Designing a nanobody against a MerR-type helix-turn-helix protein

A phenylalanine on one of the target's helices lies at the heart of this binding site, with another phenylalanine beside it and leucines, glutamines and acidic residues nearby. The target is an HTH merR-type domain-containing protein from Streptococcaceae, possibly just one domain of it. All structures and outcomes here come from a prediction model rather than measurement, and real binding may differ.

Target sequence: MNVKEVAKLAGISVRTLHHYDKIGLLVPTRNAWNDYRDYSDDDLDKLQQICFFKACGFPLTEIQHLLGSSTV

Starting nanobody: QVQLQESGGGLVQPGGSLTLSCAASGYTGDIKAMGWFRQAPGKENEGVAAIIFDKGRTTYADSVKGRFTISRDNAKDTVYLRMNSLKPEDTAIYYCASHPEGTIADFLNIYWGQGTQVTVSS

This is the structural model for those sequences.
Amino acid sequence: MNVKEVAKLAGISVRTLHHYDKIGLLVPTRNAWNDYRDYSDDDLDKLQQICFFKACGFPLTEIQHLLGSSTV
Amino acid sequence: QVQLQESGGGLVQPGGSLTLSCAASGYTGDIKAMGWFRQAPGKENEGVAAIIFDKGRTTYADSVKGRFTISRDNAKDTVYLRMNSLKPEDTAIYYCASHPEGTIADFLNIYWGQGTQVTVSS
């Protein structure tokens, strides 16, 4: 699933997904042919958890702490 | 269908303790995470404590660290929030929320209960 499809699914911007990649919160693999972000099923599960904790009112720093070592 | 049942709220003096519980039922798959958030009048939701079931990793809001403890009953889909050293600032409606294993169709679905009132007043 590409970044545009994922952004639509999660109700967030492509810029937000790029930010998550940049800070290491959600880092998808890259397609070897075109270098596009390729979100796996595991990446989508992690993104769903991120969205869950954001809806509960946790800041990104706490979400990153919670998911860092246990979600890969 | 999915149901969350909070209990344990009430009126307590500053410095007191309460333990909230939340029992989840009606899920068809595994629950991935559960957490507590609270809403005080005139404020946005504040995440209080959360636990990821897979690894048992927890997090807490800075305002409650060292005072609140989230725990899980390993045999049940039940979480507890032990609240010690309560302050008037902790006064809010406390909601349990859950994150089940999701589908693409339900990607943004989050379940929470009716809430339980915690009032800390001298």

Residues are numbered sequentially along each chain, without an antibody numbering scheme. Each step makes substitutions in the nanobody and is compared with the baseline, the best design so far.

Q: Step 1 makes R57Q and S98I. In CDR2, Arg57 rests against the target's Leu66 and Ser69, while Ser98 in CDR3 grazes its Phe52. What happens?

A: Predicted binding is essentially unchanged, so the baseline stays. Gln57 and Ile98 only brush those same residues, suggesting that the arginine's contacts matter little.

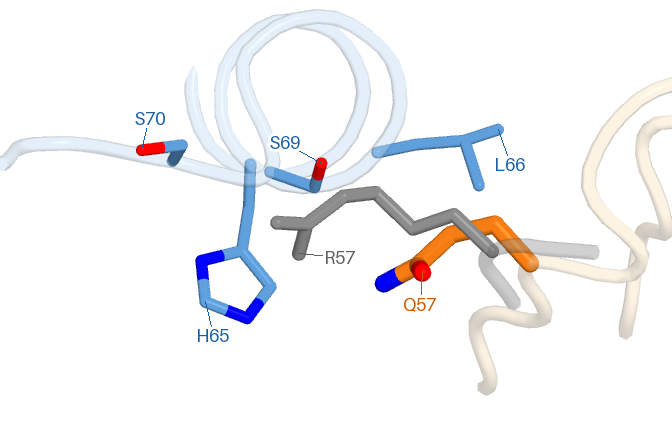
R57Q near the target's Leu66 and Ser69, with the old side chain gray, the new one orange and target residues blue. Here and below, any dashes link polar atoms that lie close in one sampled model; only those that persist from model to model count as bonds in the text.

Q: Step 2 tries T59V and I104T. Thr59 in CDR2 touches the target's Phe58 and Leu66 and hydrogen-bonds to its Glu62. Ile104 in CDR3 meets the target's Leu9. How does this pair fare?

A: Predicted affinity holds level, and neither is kept. Similar in shape to threonine, Val59 retains the same neighbors without the hydrogen bond, which seems dispensable. Thr104 still reaches Leu9.

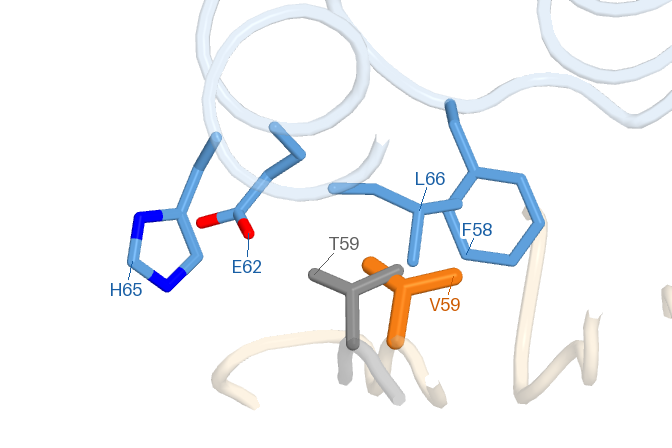
T59V beside the target's Phe58, Glu62 and Leu66.

Q: Step 3 combines A33D and G102R. Ala33 in CDR1 lies against the target's Phe52 and Phe53, and Gly102 in CDR3 skims its Gln48. What is the effect?

A: Predicted affinity rises, and both enter the baseline. Asp33 keeps the phenylalanine contacts and hydrogen-bonds to the target's Gln49. Arg102 forms salt bridges with the target's Asp41 and Asp45, bonds to the Asp41 backbone and lies along Leu44. The nanobody's Pro100 also gains a backbone hydrogen bond with Gln48. A positive charge suits this acidic patch, though either substitution could supply the gain.

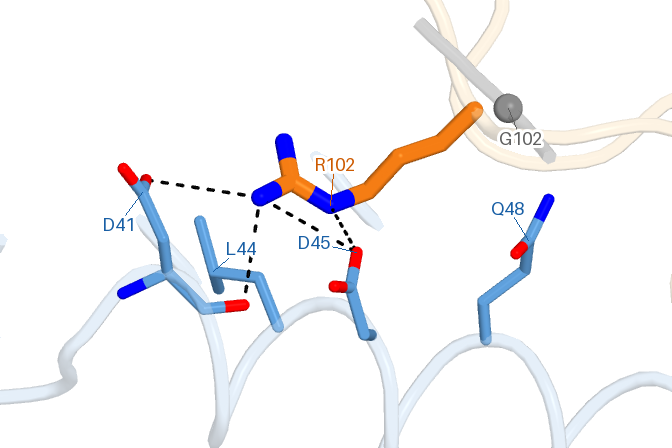
G102R with the target's Asp41, Leu44, Asp45 and Gln48.

Q: Step 4 makes R102N and F107V. Arg102 pairs with the target's aspartates. Phe107 in CDR3 nestles among the target's Leu9, Ala10, Leu44, Leu47 and Gln48, with a backbone hydrogen bond to Gln48. Does predicted affinity move?

A: It falls, and the pair is dropped. Asn102 makes no salt bridges, and Val107 reaches only Ala10 and Gln48. Lost charge pairing and an underfilled hydrophobic pocket are both plausible causes.

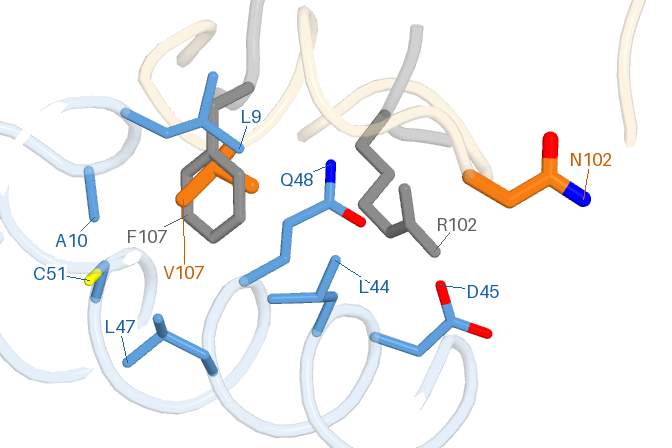
F107V and R102N near the target's Leu9, Leu44, Asp45 and Gln48.

Q: Step 5 tries R57L and R102L. Arg57 now contacts the target's Leu66, and Arg102 bridges its Asp41 and Asp45. How do leucines compare?

A: They underperform in silico and are set aside. Leu57 makes only glancing contact. Leu102 lies against the target's Leu44, Asp45 and Gln48 but cannot form salt bridges, probably the more costly loss.

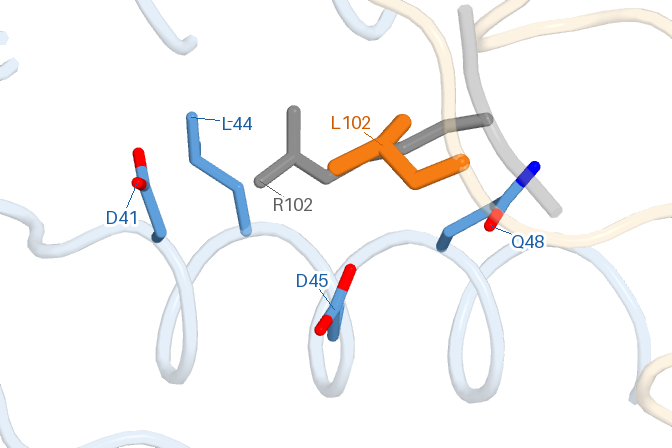
R102L beside the target's Asp41, Leu44 and Asp45.

Q: Step 6 pairs G35N with F107E. Gly35 in CDR1 is just within reach of the target's Phe52, and Phe107 fills the pocket by its Leu9 and Leu47. What follows?

A: Predicted binding is reduced, so the baseline stands. Asn35 reaches the target's Phe53, Cys56 and Phe58, but Glu107 has no stable contact. A carboxylate is likely a poor match for a leucine-lined pocket.

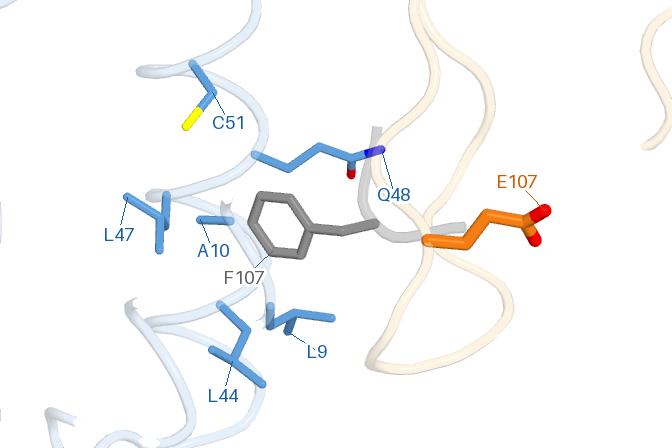
F107E near the target's Leu9, Leu44 and Leu47.

Q: Step 7 makes A97V and R102F. Ala97 in CDR3 sits against the target's Phe52, and Arg102 engages its acidic patch. What does the model expect?

A: Predicted affinity decreases, and both are discarded. Val97 adds contact with the target's Cys56. Phe102 covers Leu44, Asp45 and Gln48 without pairing charges. The nanobody's Lys32 picks up a salt bridge to Asp45, apparently too little to compensate.

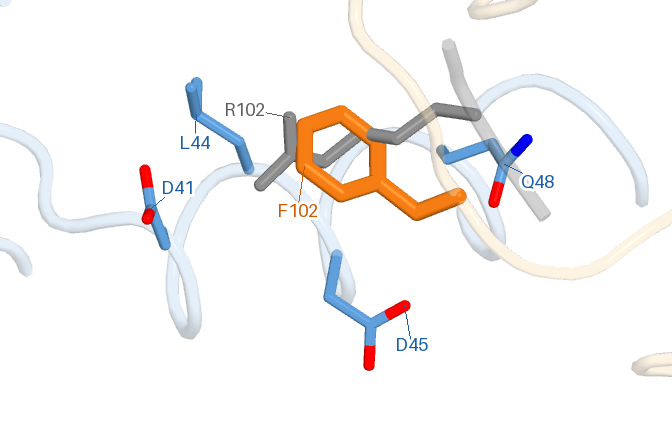
R102F with the target's Asp41, Leu44, Asp45 and Gln48.

Q: Step 8 combines R57I and A97Y. Arg57 touches the target's Leu66, and Ala97 its Phe52. Where does this lead?

A: Predicted affinity falls sharply, and the baseline is retained. The model cannot place the nanobody reliably, so there are no contacts to interpret. Tyrosine may be too bulky beside Phe52, although the isoleucine could contribute.

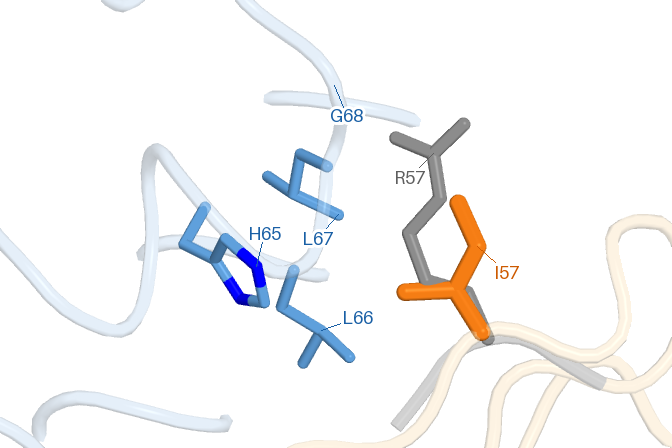
R57I near the target's His65, Leu66 and Leu67.

Q: Step 9 tries R57S and P100T. Arg57 leans on the target's Leu66, while Pro100 in CDR3 makes a backbone hydrogen bond with its Gln48. Is there a difference?

A: Predicted binding stays about the same, and neither is adopted. Ser57 hardly reaches Leu66, again implying that the arginine is optional. Thr100 preserves the backbone bond, which needs no particular side chain.

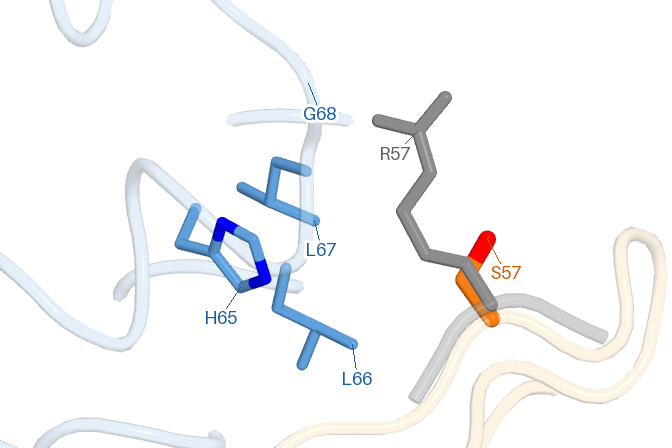
R57S beside the target's His65 and Leu66.

Q: Step 10 makes G35D and F107Y. Gly35 grazes the target's Phe52, and Phe107 occupies its leucine-lined pocket. What is the result?

A: Predicted affinity is much the same, so the baseline remains. Tyr107 keeps the pocket contacts and adds hydrogen bonding to the backbone of the target's Leu44 and Gln48. Asp35 meets its Phe52, Phe53, Cys56 and Phe58. The pocket seems to accept either aromatic ring, though opposing effects could be cancelling.

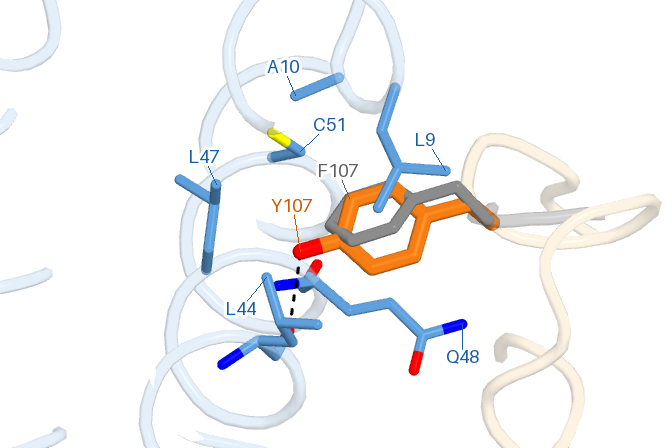
F107Y among the target's Leu9, Leu44, Leu47 and Gln48.

Q: Step 11 pairs A50Y with L108S. Ala50 in CDR2 contacts the target's Phe53 and Phe58. Leu108 in CDR3 meets its Gln48, Cys51 and Phe52. Help or harm?

A: The pair is expected to hurt and is not kept. The nanobody shifts, with Tyr50 against the target's Gln49, Phe52 and Phe53, and Ser108 without lasting contact. The nanobody's Asp33 loses its bond to Gln49, and its Gly47 loses a backbone bond to the target's Gly57. The large ring may displace the binder, while serine may be too short.

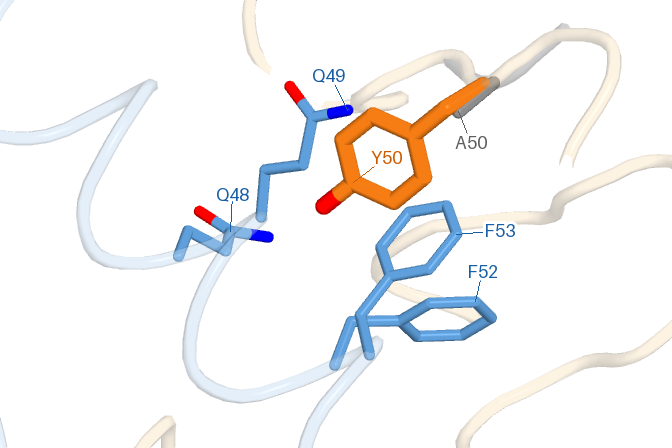
A50Y near the target's Gln49, Phe52 and Phe53, with the old binder laid onto the new pose.

Q: Step 12 tries D33Y and R57F. Asp33 hydrogen-bonds to the target's Gln49 and touches its Phe52 and Phe53, while Arg57 contacts its Leu66. How do the rings do?

A: Predicted binding is reduced, leaving the baseline in place. Tyr33 bonds to the target's Gln48 instead and loses Phe53, while Phe57 meets its Ser70. The nanobody's Pro100 and Arg102 also lose hydrogen bonds, so bulk at 33 may disturb CDR3.

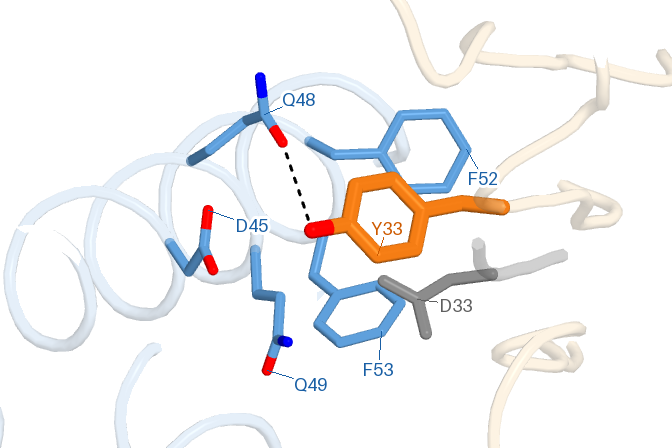
D33Y with the target's Gln48, Gln49, Phe52 and Phe53.

Q: Step 13 makes H99F and F107L. His99 in CDR3 lies against the target's Gln48 and Phe52, and Phe107 spans the pocket from its Leu9 to Gln48. What changes?

A: Predicted affinity decreases, and both are dropped. Phe99 keeps the histidine's neighbors, but Leu107 loses Leu44 and Gln48, including the backbone bond. Hydrophobicity alone may be insufficient without an aromatic ring's reach.

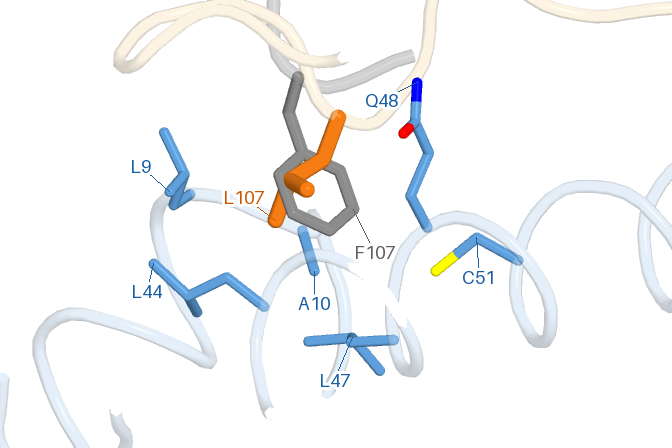
F107L among the target's Leu9, Ala10, Leu44 and Leu47.

Q: Step 14 combines I52T and P100S. The nanobody's Ile52, in CDR2, touches the target's Leu66, and Pro100 has its backbone bond with the target's Gln48. How does this compare?

A: Predicted binding is improved, and both join the baseline. Thr52 and Ser100 make the same contacts as their predecessors, so the contacts do not explain the gain.

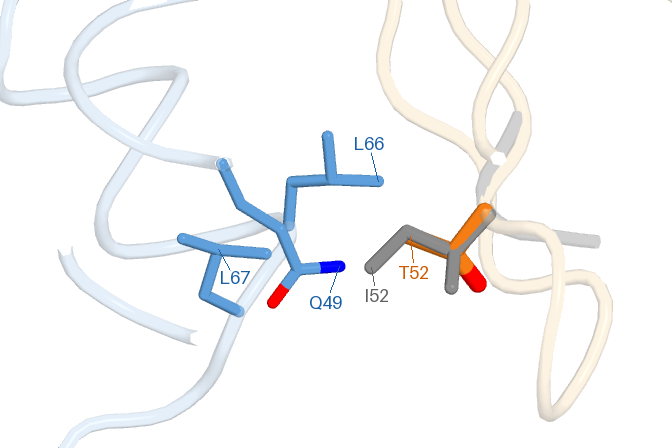
I52T near the target's Gln49, Leu66 and Leu67.

Q: Step 15 tries R57Y and L108R. In this baseline, Arg57 touches the target's Leu66 and hydrogen-bonds to the backbone of His65 and Leu66. Leu108 contacts the target's Cys51 and Phe52. What happens?

A: The design outperforms the baseline in silico and replaces it. Tyr57 rests on the target's Ser70. Arg108 keeps Cys51, hydrogen-bonds to the Ala10 backbone and makes a backbone bond with Gln48, which the nanobody's His99 now also bonds to. These polar links may explain the gain, but the tyrosine's share is unknown.

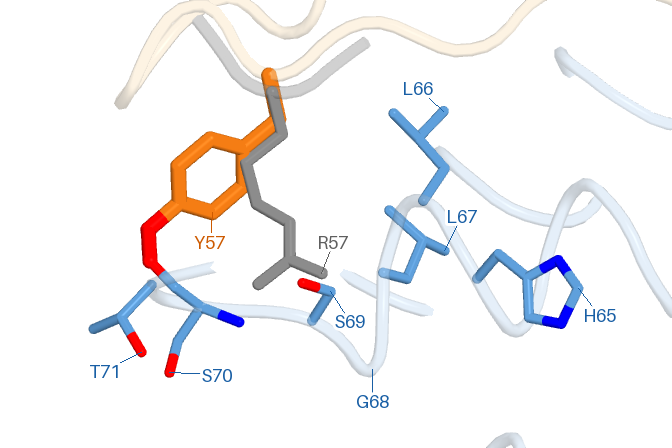
R57Y beside the target's His65, Leu66 and Ser70.

Q: Step 16 makes D33T and A97M. Asp33 bonds to the target's Gln49 beside its Phe52 and Phe53, and Ala97 also touches Phe52. What is the outcome?

A: Predicted affinity falls steeply, and neither is kept. No dependable binding arrangement emerges. As in steps 7 and 8, a larger residue at 97 accompanies a loss, suggesting tight space, although removing Asp33 may also matter.

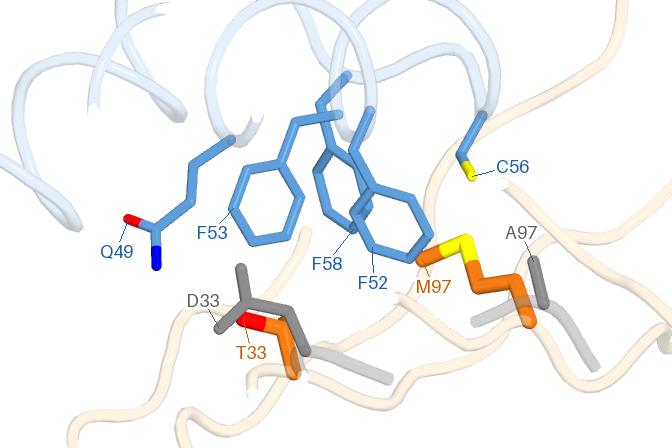
D33T and A97M near the target's Gln49, Phe52 and Phe53.

Q: Step 17 pairs E101G with I110N, both in CDR3. Glu101 skims the target's Gln48, and Ile110 lies against its Phe52. How do they fare?

A: Predicted binding is greatly reduced, so the baseline holds. Gly101 and Asn110 keep the same neighbors, but the nanobody's His99 loses Gln48 and its Tyr57 loses the target's Ser70. An amide may cover Phe52 poorly, and glycine may loosen the loop.

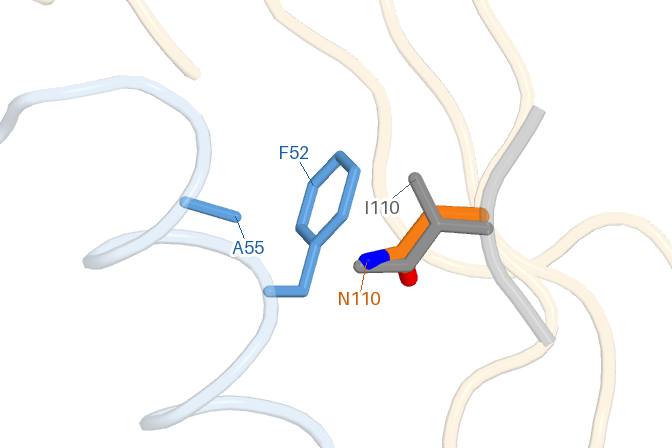
I110N beside the target's Phe52 and Ala55.

The best design overall is the one from step 15, carrying A33D, I52T, R57Y, P100S, G102R and L108R. Its predicted binding is far better than the starting nanobody's, and its modelled interface is moderately confident.

Final nanobody: QVQLQESGGGLVQPGGSLTLSCAASGYTGDIKDMGWFRQAPGKENEGVAAITFDKGYTTYADSVKGRFTISRDNAKDTVYLRMNSLKPEDTAIYYCASHSERTIADFRNIYWGQGTQVTVSS

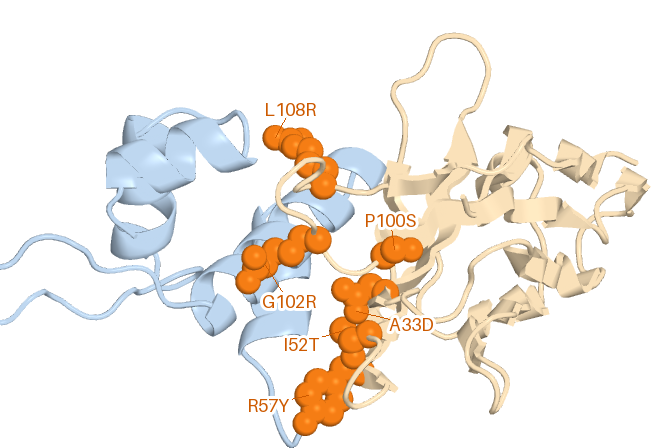
The final complex, with the target pale blue, the nanobody pale orange and side chains that differ from the start as orange spheres.

What this target wants is inferred from paired substitutions, so individual credit is uncertain. The predictions favor phenylalanine or tyrosine at nanobody position 107, filling the pocket formed by the target's Leu9, Ala10, Leu44 and Leu47, and arginine at 102, facing its Asp41 and Asp45. Around the target's Phe52 and Phe53, they favor small residues at 50 and 97, hydrophobic isoleucine at 110, and aspartate at 33 reaching Gln49. The nanobody's His99, Ser100 and Arg108 add hydrogen bonds with the target's Gln48 and Ala10, while framework Gly47 and Lys65 engage its Cys56, Gly57 and Glu62. Positions 57 and 59 appear more forgiving. The predictions argue against smaller or charged residues at 107, uncharged ones at 102, bulk at 33, 50 or 97, serine at 108, and combining glycine at 101 with a polar residue at 110.